The target was a carrier domain-containing protein from Gammaproteobacteria.

Target sequence: MTEQYQELVDWVITKKKLPVDFSLDQDLVDSGILDSLFFVEYVLMIQELSGKEIEVGEELLESTRSLTKVKTNFFQ

Starting antibody Fv, numbered sequentially along each chain: VH: EVQLVQSGRGLVRPGGSLRLSCAASGFTDDGIKFSWVRQGPGMGLEWVSTINVSVGRTYYVDSVKGRFTISRDNSKDTLFLHMTSLRAEDTAVYYCAKILRDFSSGRYSVSWGQGTLVTVSS VL: DIVMTQSPSTLSASVGDRVTITCRASQSISNNLAWYQQKPGKAPKLLMYKASTLETGVPSRFSGSGSGTEFTLTISSLQTDDFATYYCQKSVGSRLTFGPGTKVEIK

Backbone model:
């Protein structure tokens, strides 16, 4: 799963023009990196790269609000 | 269809060094990877190395780690493979490839160079 | 590392035959599989990506299926232009590993 997760990380860094050493623990919601439009693409990308179905619901944002959380919840 | 243009070819002794180059003009950084792929005489395709252009991250097949280095000259849109400590089993045609994966559109495309023969022989 | 395998290694067929080639990944790669055609002395040519999406200009007699660890390339009615070697490739991540290839020869 490491390669698929690294591809997600690299895609986020590229799309949001983040530093290559961007902290995976940084809150993407509070920082403004995850705006509502990008969030749709982000969820679709997580599903494609992890192969997991993502359930739409109140917990979706919390499970995806940092790249570390995404790794723990979808890329194990 | 845009084809990548490769230069360099070589006959080199074991332990020698060689640099392959691949001109890859006309692209952006977003979603692009470059790879080297080789094919020994009568053999299948073997992935050798990848660079993710936008983040500069590099990857190598185990058999070439510590001996080969993939790099890019951004000012000239040229991809390189620096090969050192060459062995007979490195004899192959080496292809460069440009890989674009656009997750938003679902598009996936690959452009290939014409191949460069590298022969490692006494 | 994910290992890619293919079967058969060589296949003899006649024009008009239905040809099926199988590719396996050692771990799930979802639908992230590409198929290539290669003729002697030429660079590989992309046929399909995402397991079943045809590249532009590829004839409709080529089709692909599968997801996870098992994938199939089918040529519904083999033509003379289709005698070549076919490779699958893991197309997710940056270690873009190829299968060992399947050579399709004239019977």
């Amino acid at each position: 799963m490491t390669e698929q997760y690294q591809e997600l990380v690299d895609w986020v860094i590229t799309k949001k023009k983040l530093p290559v050493d961007f902290s995976l623990d940084q809150d993407l919601v509070d920082s403004g990196i995850l705006d509502s439009l990008f969030f749709v693409e982000y969820v679709l990308m997580i599903q494609e790269l992890s192969g997991k179905e993502i359930e739409v619901g109140e917990e979706l944002l919390e499970s995806t609000r940092s790249l570390t959380k995404v790794k723990t919840n979808f890329f194990q | 269809e845009v084809q990548l243009v490769q230069s360099g070819r070589g006959l080199v002794r074991p332990g020698g060094s060689l640099r392959l180059s691949c001109a890859a003009s006309g692209f952006t950084d977003d979603g692009i990877k470059f790879s080297w792929v080789r094919q020994g005489p009568g053999m299948g395709l073997e992935w050798v190395s990848t660079i993710n252009v936008s983040v500069g991250r590099t990857y190598y097949v185990d058999s070439v780690k510590g001996r080969f280095t993939i790099s890019r000259d951004n000012s000239k849109d040229t991809l390189f493979l620096h090969m050192t400590s060459l062995r007979a089993e490195d004899t192959a045609v080496y292809y460069c490839a440009k890989i674009l994966r656009d997750f938003s559109s679902g598009r996936y495309s690959v452009s290939w160079g014409q191949g460069t023969l590298v022969t490692v022989s006494s | 590392d994910i290992v890619m395998t293919q079967s058969p290694s060589t296949l003899s067929a006649s024009v008009g035959d239905r040809v099926t080639i199988t590719c396996r990944a050692s771990q799930s790669i979802s639908n992230n599989l590409a198929w290539y055609q290669q003729k002697p002395g030429k660079a590989p040519k992309l046929l399909m990506y995402k397991a079943s999406t045809l590249e532009t200009g590829v004839p409709s007699r080529f089709s692909g299926s599968g997801s996870g660890t098992e994938f199939t390339l089918t040529i519904s009615s083999l033509q003379t232009d289709d005698f070549a070697t076919y490779y699958c490739q893991k197309s997710v991540g940056s270690r873009l590993t190829f299968g060992p290839g399947t050579k399709v020869e004239i019977k």

All structures and binding outcomes here were predicted, not measured.

The first design carried proline in place of VL Asn31, probably a neutral change for predicted binding. Both side chains only grazed target Glu48 from CDR-L1, presumably leaving little to gain or lose. The starting Fv remained the parent for further mutations.

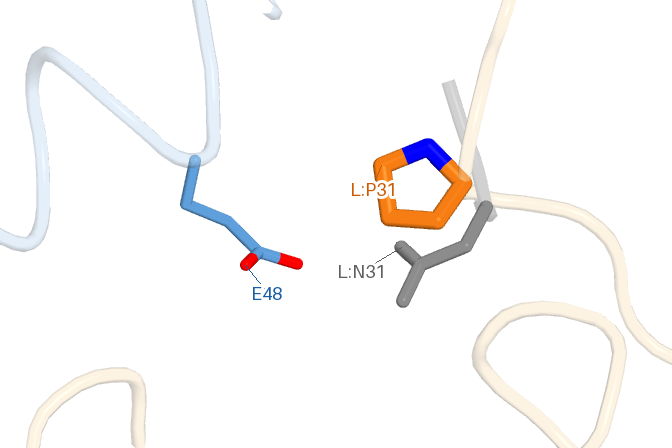
Proline (orange) in place of VL Asn31 (gray), with target Glu48 (blue). The close-ups each come from a single predicted structure, whose polar contacts are dashed; some don't hold up in repeat predictions, and the text doesn't count them.

With leucine in place of VH Ser104, aspartate in place of VL Gly93 and glutamate in place of VL Ser94, predicted binding weakened sharply. Ser104 had hydrogen-bonded to target Glu41, and the Gly93 backbone to target Glu7. Added acids near these glutamates may have been repelled, but no reliable pose emerged to confirm this.

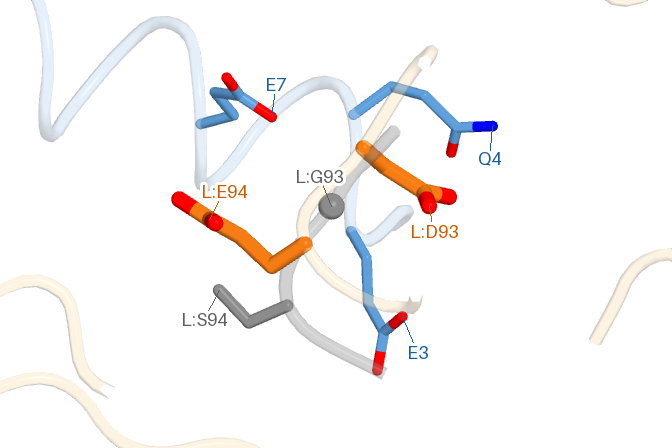
Aspartate at VL 93 and glutamate at VL 94, with target Glu3, Gln4 and Glu7.

Glycine in place of VH Ser104, with lysine in place of VL Ser94, greatly decreased predicted affinity. Glycine lacks the hydroxyl that had engaged target Glu41, while Ser94 had only brushed target Glu3. The pose was again uncertain, and the mutations' effects could not be separated.

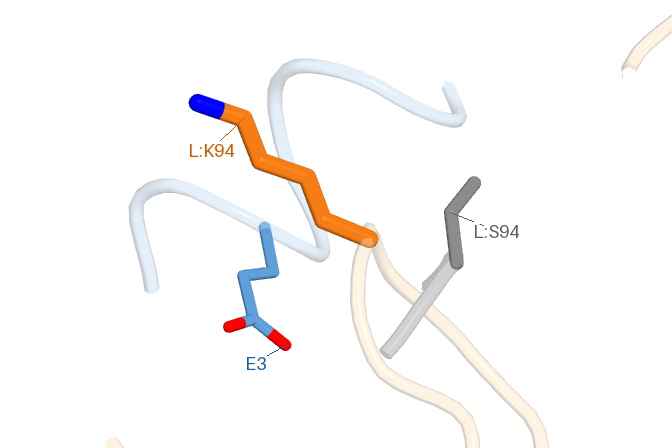
Lysine at VL 94, with target Glu3.

Computationally, the design with tyrosine in place of VH Gly31 bound favorably compared with the parent. Glycine had made no stable contact from CDR-H1, whereas the ring lay against target Glu7, Asp10, Trp11 and Thr14. Covering this helical face probably outweighed the loss of VH Asp30's contact with Thr14 and VH Ser104's hydrogen bond. This design became the parent.

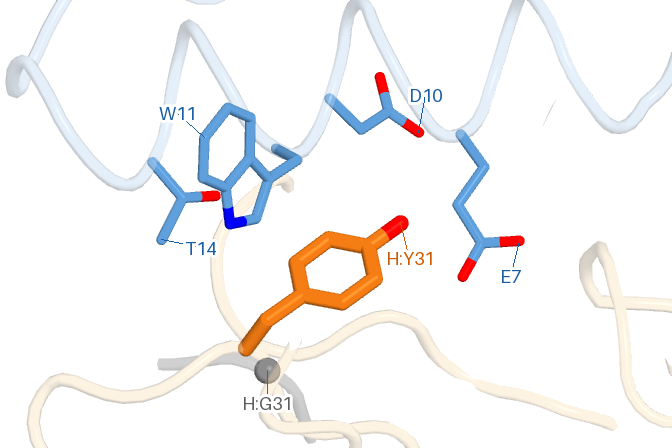
Tyrosine at VH 31, with target Glu7, Asp10, Trp11 and Thr14.

Modelling suggested that isoleucine in place of both VH Asn52 and VL Val92 enhanced recognition. Position 52 still only skirted target Asp10, but the longer side chain at 92, in CDR-L3, kept target Gln4 and reached target Leu49, a natural hydrophobic partner. VH Tyr31 also gained a hydrogen bond to target Glu7. Neither mutation was tested alone, and both were carried forward.

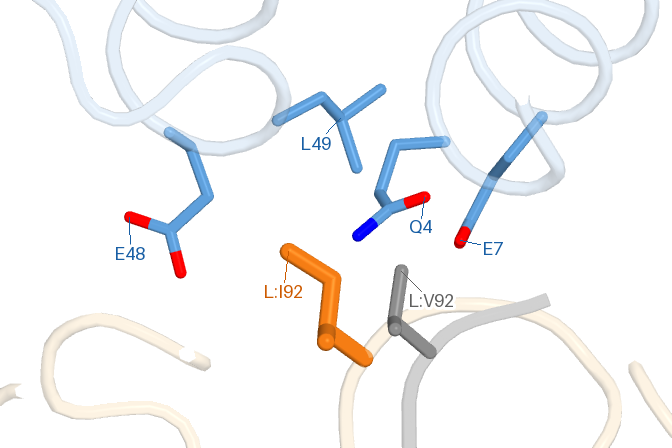
Isoleucine at VL 92, with target Gln4, Glu7, Glu48 and Leu49.

Leucine in place of VH Arg57, asparagine in place of VL Ser30 and isoleucine in place of VL Leu96 together gave a worse predicted binder. Leucine, in CDR-H2, rested against target Asp10 and Trp11 but could not reproduce arginine's salt bridge to Asp10. The pose shifted, and VH Tyr31 lost much of its packing. The VL positions made little or no contact.

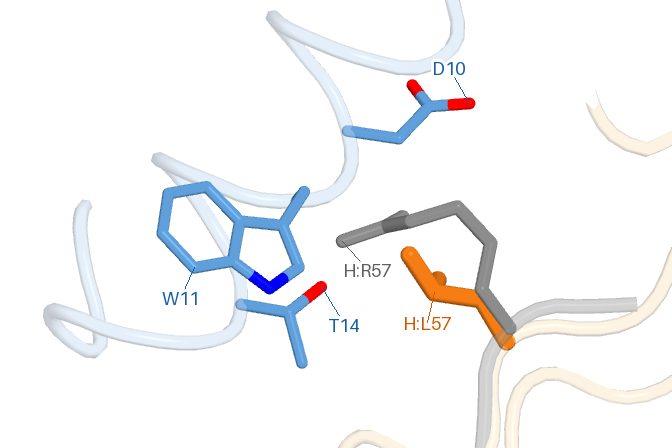
Leucine at VH 57, with target Asp10, Trp11 and Thr14, the old binder overlaid on the new pose.

When threonine was introduced in place of VH Ile32, glutamate in place of VH Ser54 and asparagine in place of VL Ser30, predicted binding weakened. Glutamate still touched target Thr14 but lost serine's hydrogen bond to it, a plausible cost. Position 32 stayed off the interface and position 30 at its margin.

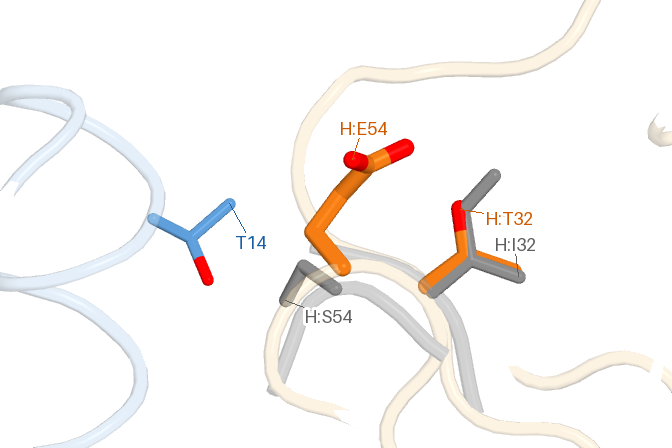
Glutamate at VH 54 and threonine at VH 32, with target Thr14.

Leucine in place of VH Arg57, now alone, greatly decreased predicted affinity. The Fv adopted a different pose, with leucine against target Trp11 instead of Gln6 and Asp10. The salt bridge to Asp10 had probably helped hold this parent in position.

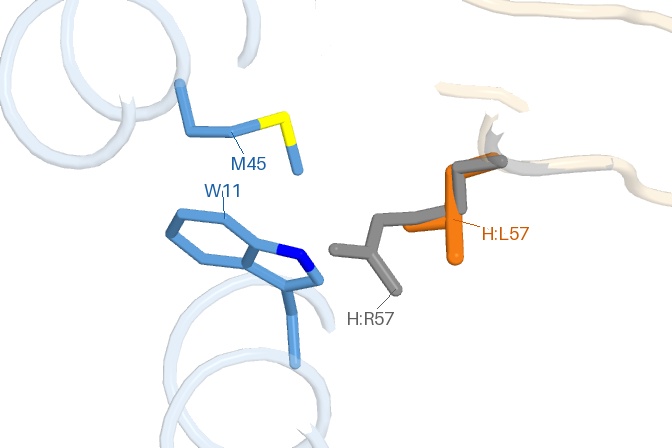
Leucine at VH 57, with target Trp11 and Met45, the old binder overlaid on the new pose.

In the computation, the design carrying only glutamate in place of VH Ser54 bound unfavorably compared with the parent. The hydrogen bond to target Thr14 disappeared, as did that between VH Tyr31 and target Glu7. A new salt bridge from VH Asp29 to target Lys17 apparently did not compensate.

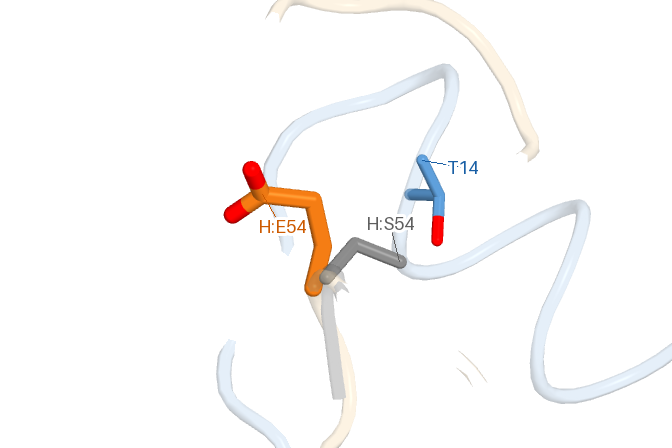
Glutamate at VH 54, with target Thr14.

The model indicated that lysine in place of VL Ser94 severely hindered recognition. Despite their opposite charges, lysine merely lay against target Glu3, and the backbone hydrogen bond that Ser94 made to it in this parent was lost. VH Tyr31 also lost its bond to target Glu7. The long side chain may have disturbed a close fit.

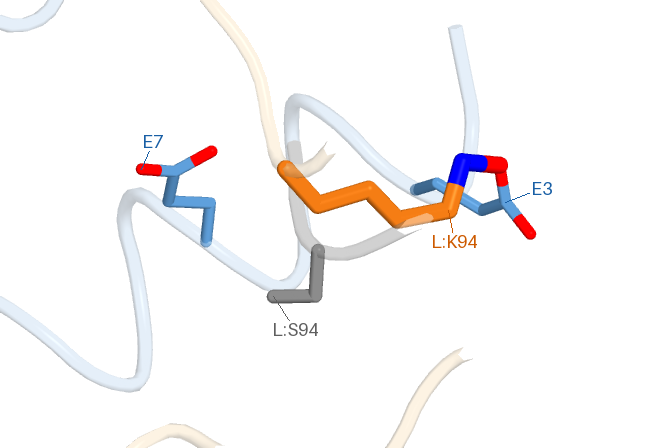
Lysine at VL 94, with target Glu3 and Glu7.

Glutamate in place of VH Ser54, leucine in place of VH Arg57 and tyrosine in place of VH Phe103 together gave a better predicted binder. In CDR-H3, tyrosine kept phenylalanine's packing against target Met45 and Glu48, reached Leu49 and hydrogen-bonded to Glu7. Glu54 now formed a salt bridge with target Lys17, Leu57 lay against target Asp10 and Val20, and VH Tyr59 hydrogen-bonded to Asp10. Glu54 and Leu57 had each been unfavorable alone, so their value evidently depended on context, although Tyr103 was never isolated. All three passed into the new parent.

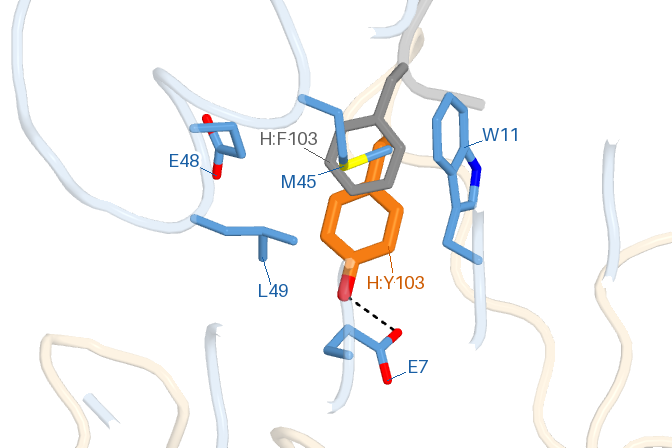
Tyrosine at VH 103, with target Glu7, Trp11, Met45, Glu48 and Leu49.

With glutamate in place of VH Tyr31, valine in place of VH Tyr59 and tyrosine in place of VL Lys90, predicted binding fell steeply. The hydrogen bonds to target Glu7 and Asp10 and the salt bridge to target Glu3 all vanished, probably undoing the original fit. In the resulting pose, Glu31 made no stable contact and Tyr90 met target Gly51.

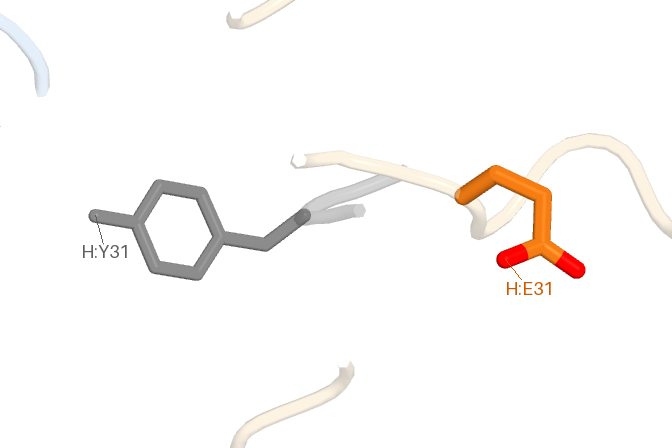
Glutamate at VH 31, with no target residue close enough to draw, the old binder overlaid on the new pose.

Tyrosine in place of VH Val55, arginine in place of VL Lys90 and asparagine in place of VL Ile92 greatly reduced predicted affinity. The pose changed: tyrosine left target Ile13 for Trp11 and Lys15, arginine failed to keep the salt bridge to target Glu3, and asparagine moved to target Glu48. Compact hydrophobic residues may have fitted better at 55 and 92.

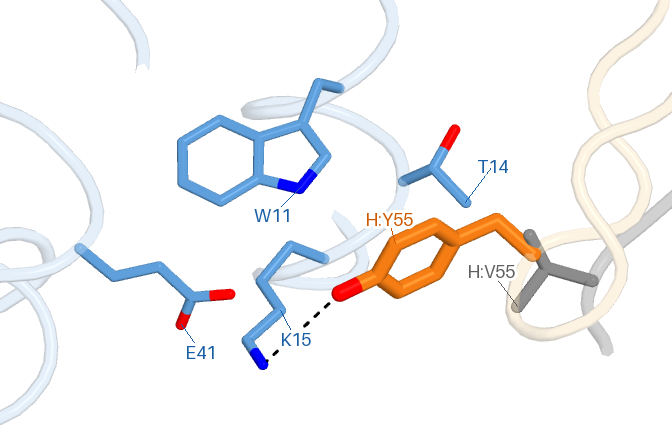
Tyrosine at VH 55, with target Trp11, Thr14, Lys15 and Glu41, the old binder overlaid on the new pose.

Computationally, the design with phenylalanine in place of VH Tyr31, alanine in place of VL Ile92 and aspartate in place of VL Gly93 bound far less well than the parent. Phenylalanine preserved the ring packing but could not hydrogen-bond to target Glu7. Alanine hardly reached the target helix, and aspartate set a negative charge beside target Glu3. Each could have contributed.

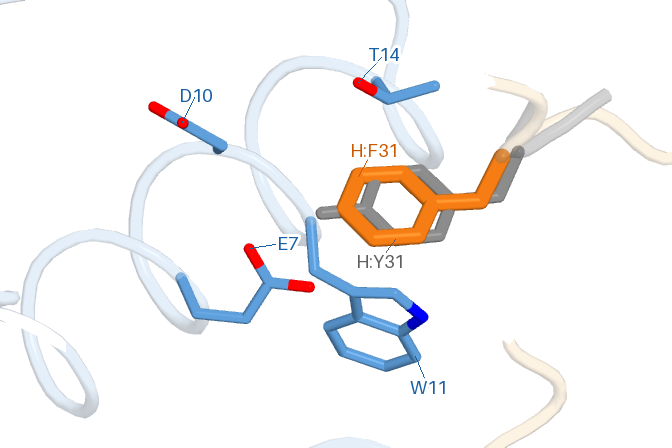
Phenylalanine at VH 31, with target Glu7, Asp10, Trp11 and Thr14.

Modelling suggested that isoleucine in place of VH Val55, glutamine in place of VH Leu57 and phenylalanine in place of VH Tyr103 strongly hindered recognition. Isoleucine exchanged target Ile13 and Thr14 for Asp10, glutamine scarcely met target Val20, and phenylalanine lost target Leu49 and the hydrogen bond to Glu7. A new bond from the VL Gly93 backbone to Glu7 seemingly could not offset these losses.

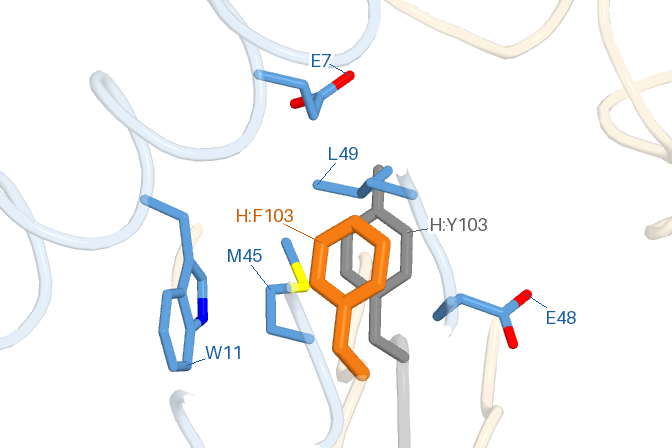
Phenylalanine at VH 103, with target Glu7, Trp11, Met45, Glu48 and Leu49.

Glutamate in place of VH Asp30 gave a far worse predicted binder. Aspartate had formed a salt bridge with target Lys15, whereas glutamate made no lasting contact in an altered pose. Side-chain length may have mattered, though the contacts hardly explain so large an effect.

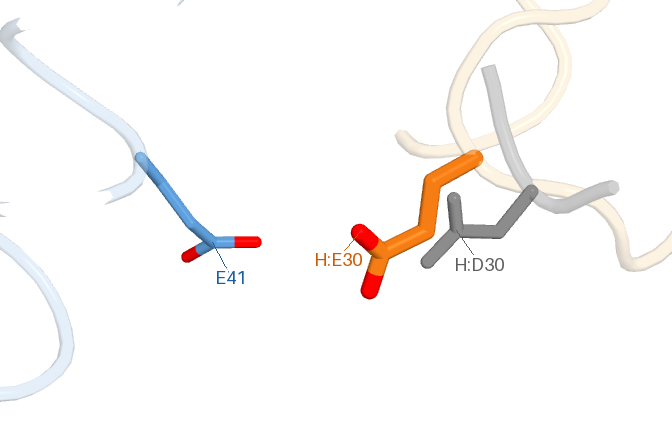
Glutamate at VH 30, with target Glu41, the old binder overlaid on the new pose.

The best design overall carried VH Tyr31, Ile52, Glu54, Leu57 and Tyr103, with VL Ile92. Its interface was confidently modelled, and it was predicted to bind far better than the starting Fv.

Final sequence: VH: EVQLVQSGRGLVRPGGSLRLSCAASGFTDDYIKFSWVRQGPGMGLEWVSTIIVEVGLTYYVDSVKGRFTISRDNSKDTLFLHMTSLRAEDTAVYYCAKILRDYSSGRYSVSWGQGTLVTVSS VL: DIVMTQSPSTLSASVGDRVTITCRASQSISNNLAWYQQKPGKAPKLLMYKASTLETGVPSRFSGSGSGTEFTLTISSLQTDDFATYYCQKSIGSRLTFGPGTKVEIK

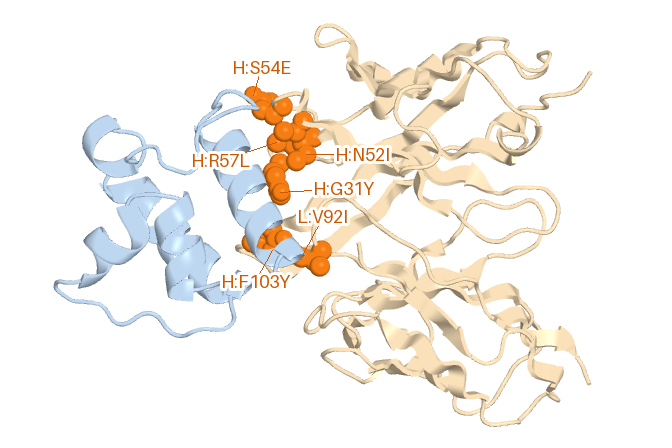
The final complex, with the target pale blue, the binder pale orange and the mutated side chains as orange spheres.

The predictions favored a binder that combined ring packing with hydrogen bonds to the target's acidic helix. Tyrosine at VH 31 covered target Trp11 and Thr14, tyrosine at VH 103 covered target Met45, Glu48 and Leu49, and both bonded to target Glu7. Positive charges at VH Lys33 and VL Lys90 paired with target Glu7 and Glu3, while VH Tyr59 bonded to target Asp10. Negative charges at VH Asp30 and Glu54 met target Lys15 and Lys17. Aliphatic side chains at VH 52, 55 and 57 and VL 92 completed the packing.

The predictions disfavored lysine at VL 94, glutamate at VH 30, and either VH Glu54 or Leu57 introduced alone. Combinations that removed the tyrosine hydroxyls, shortened VL Ile92 or placed acids near target Glu3 also fared poorly.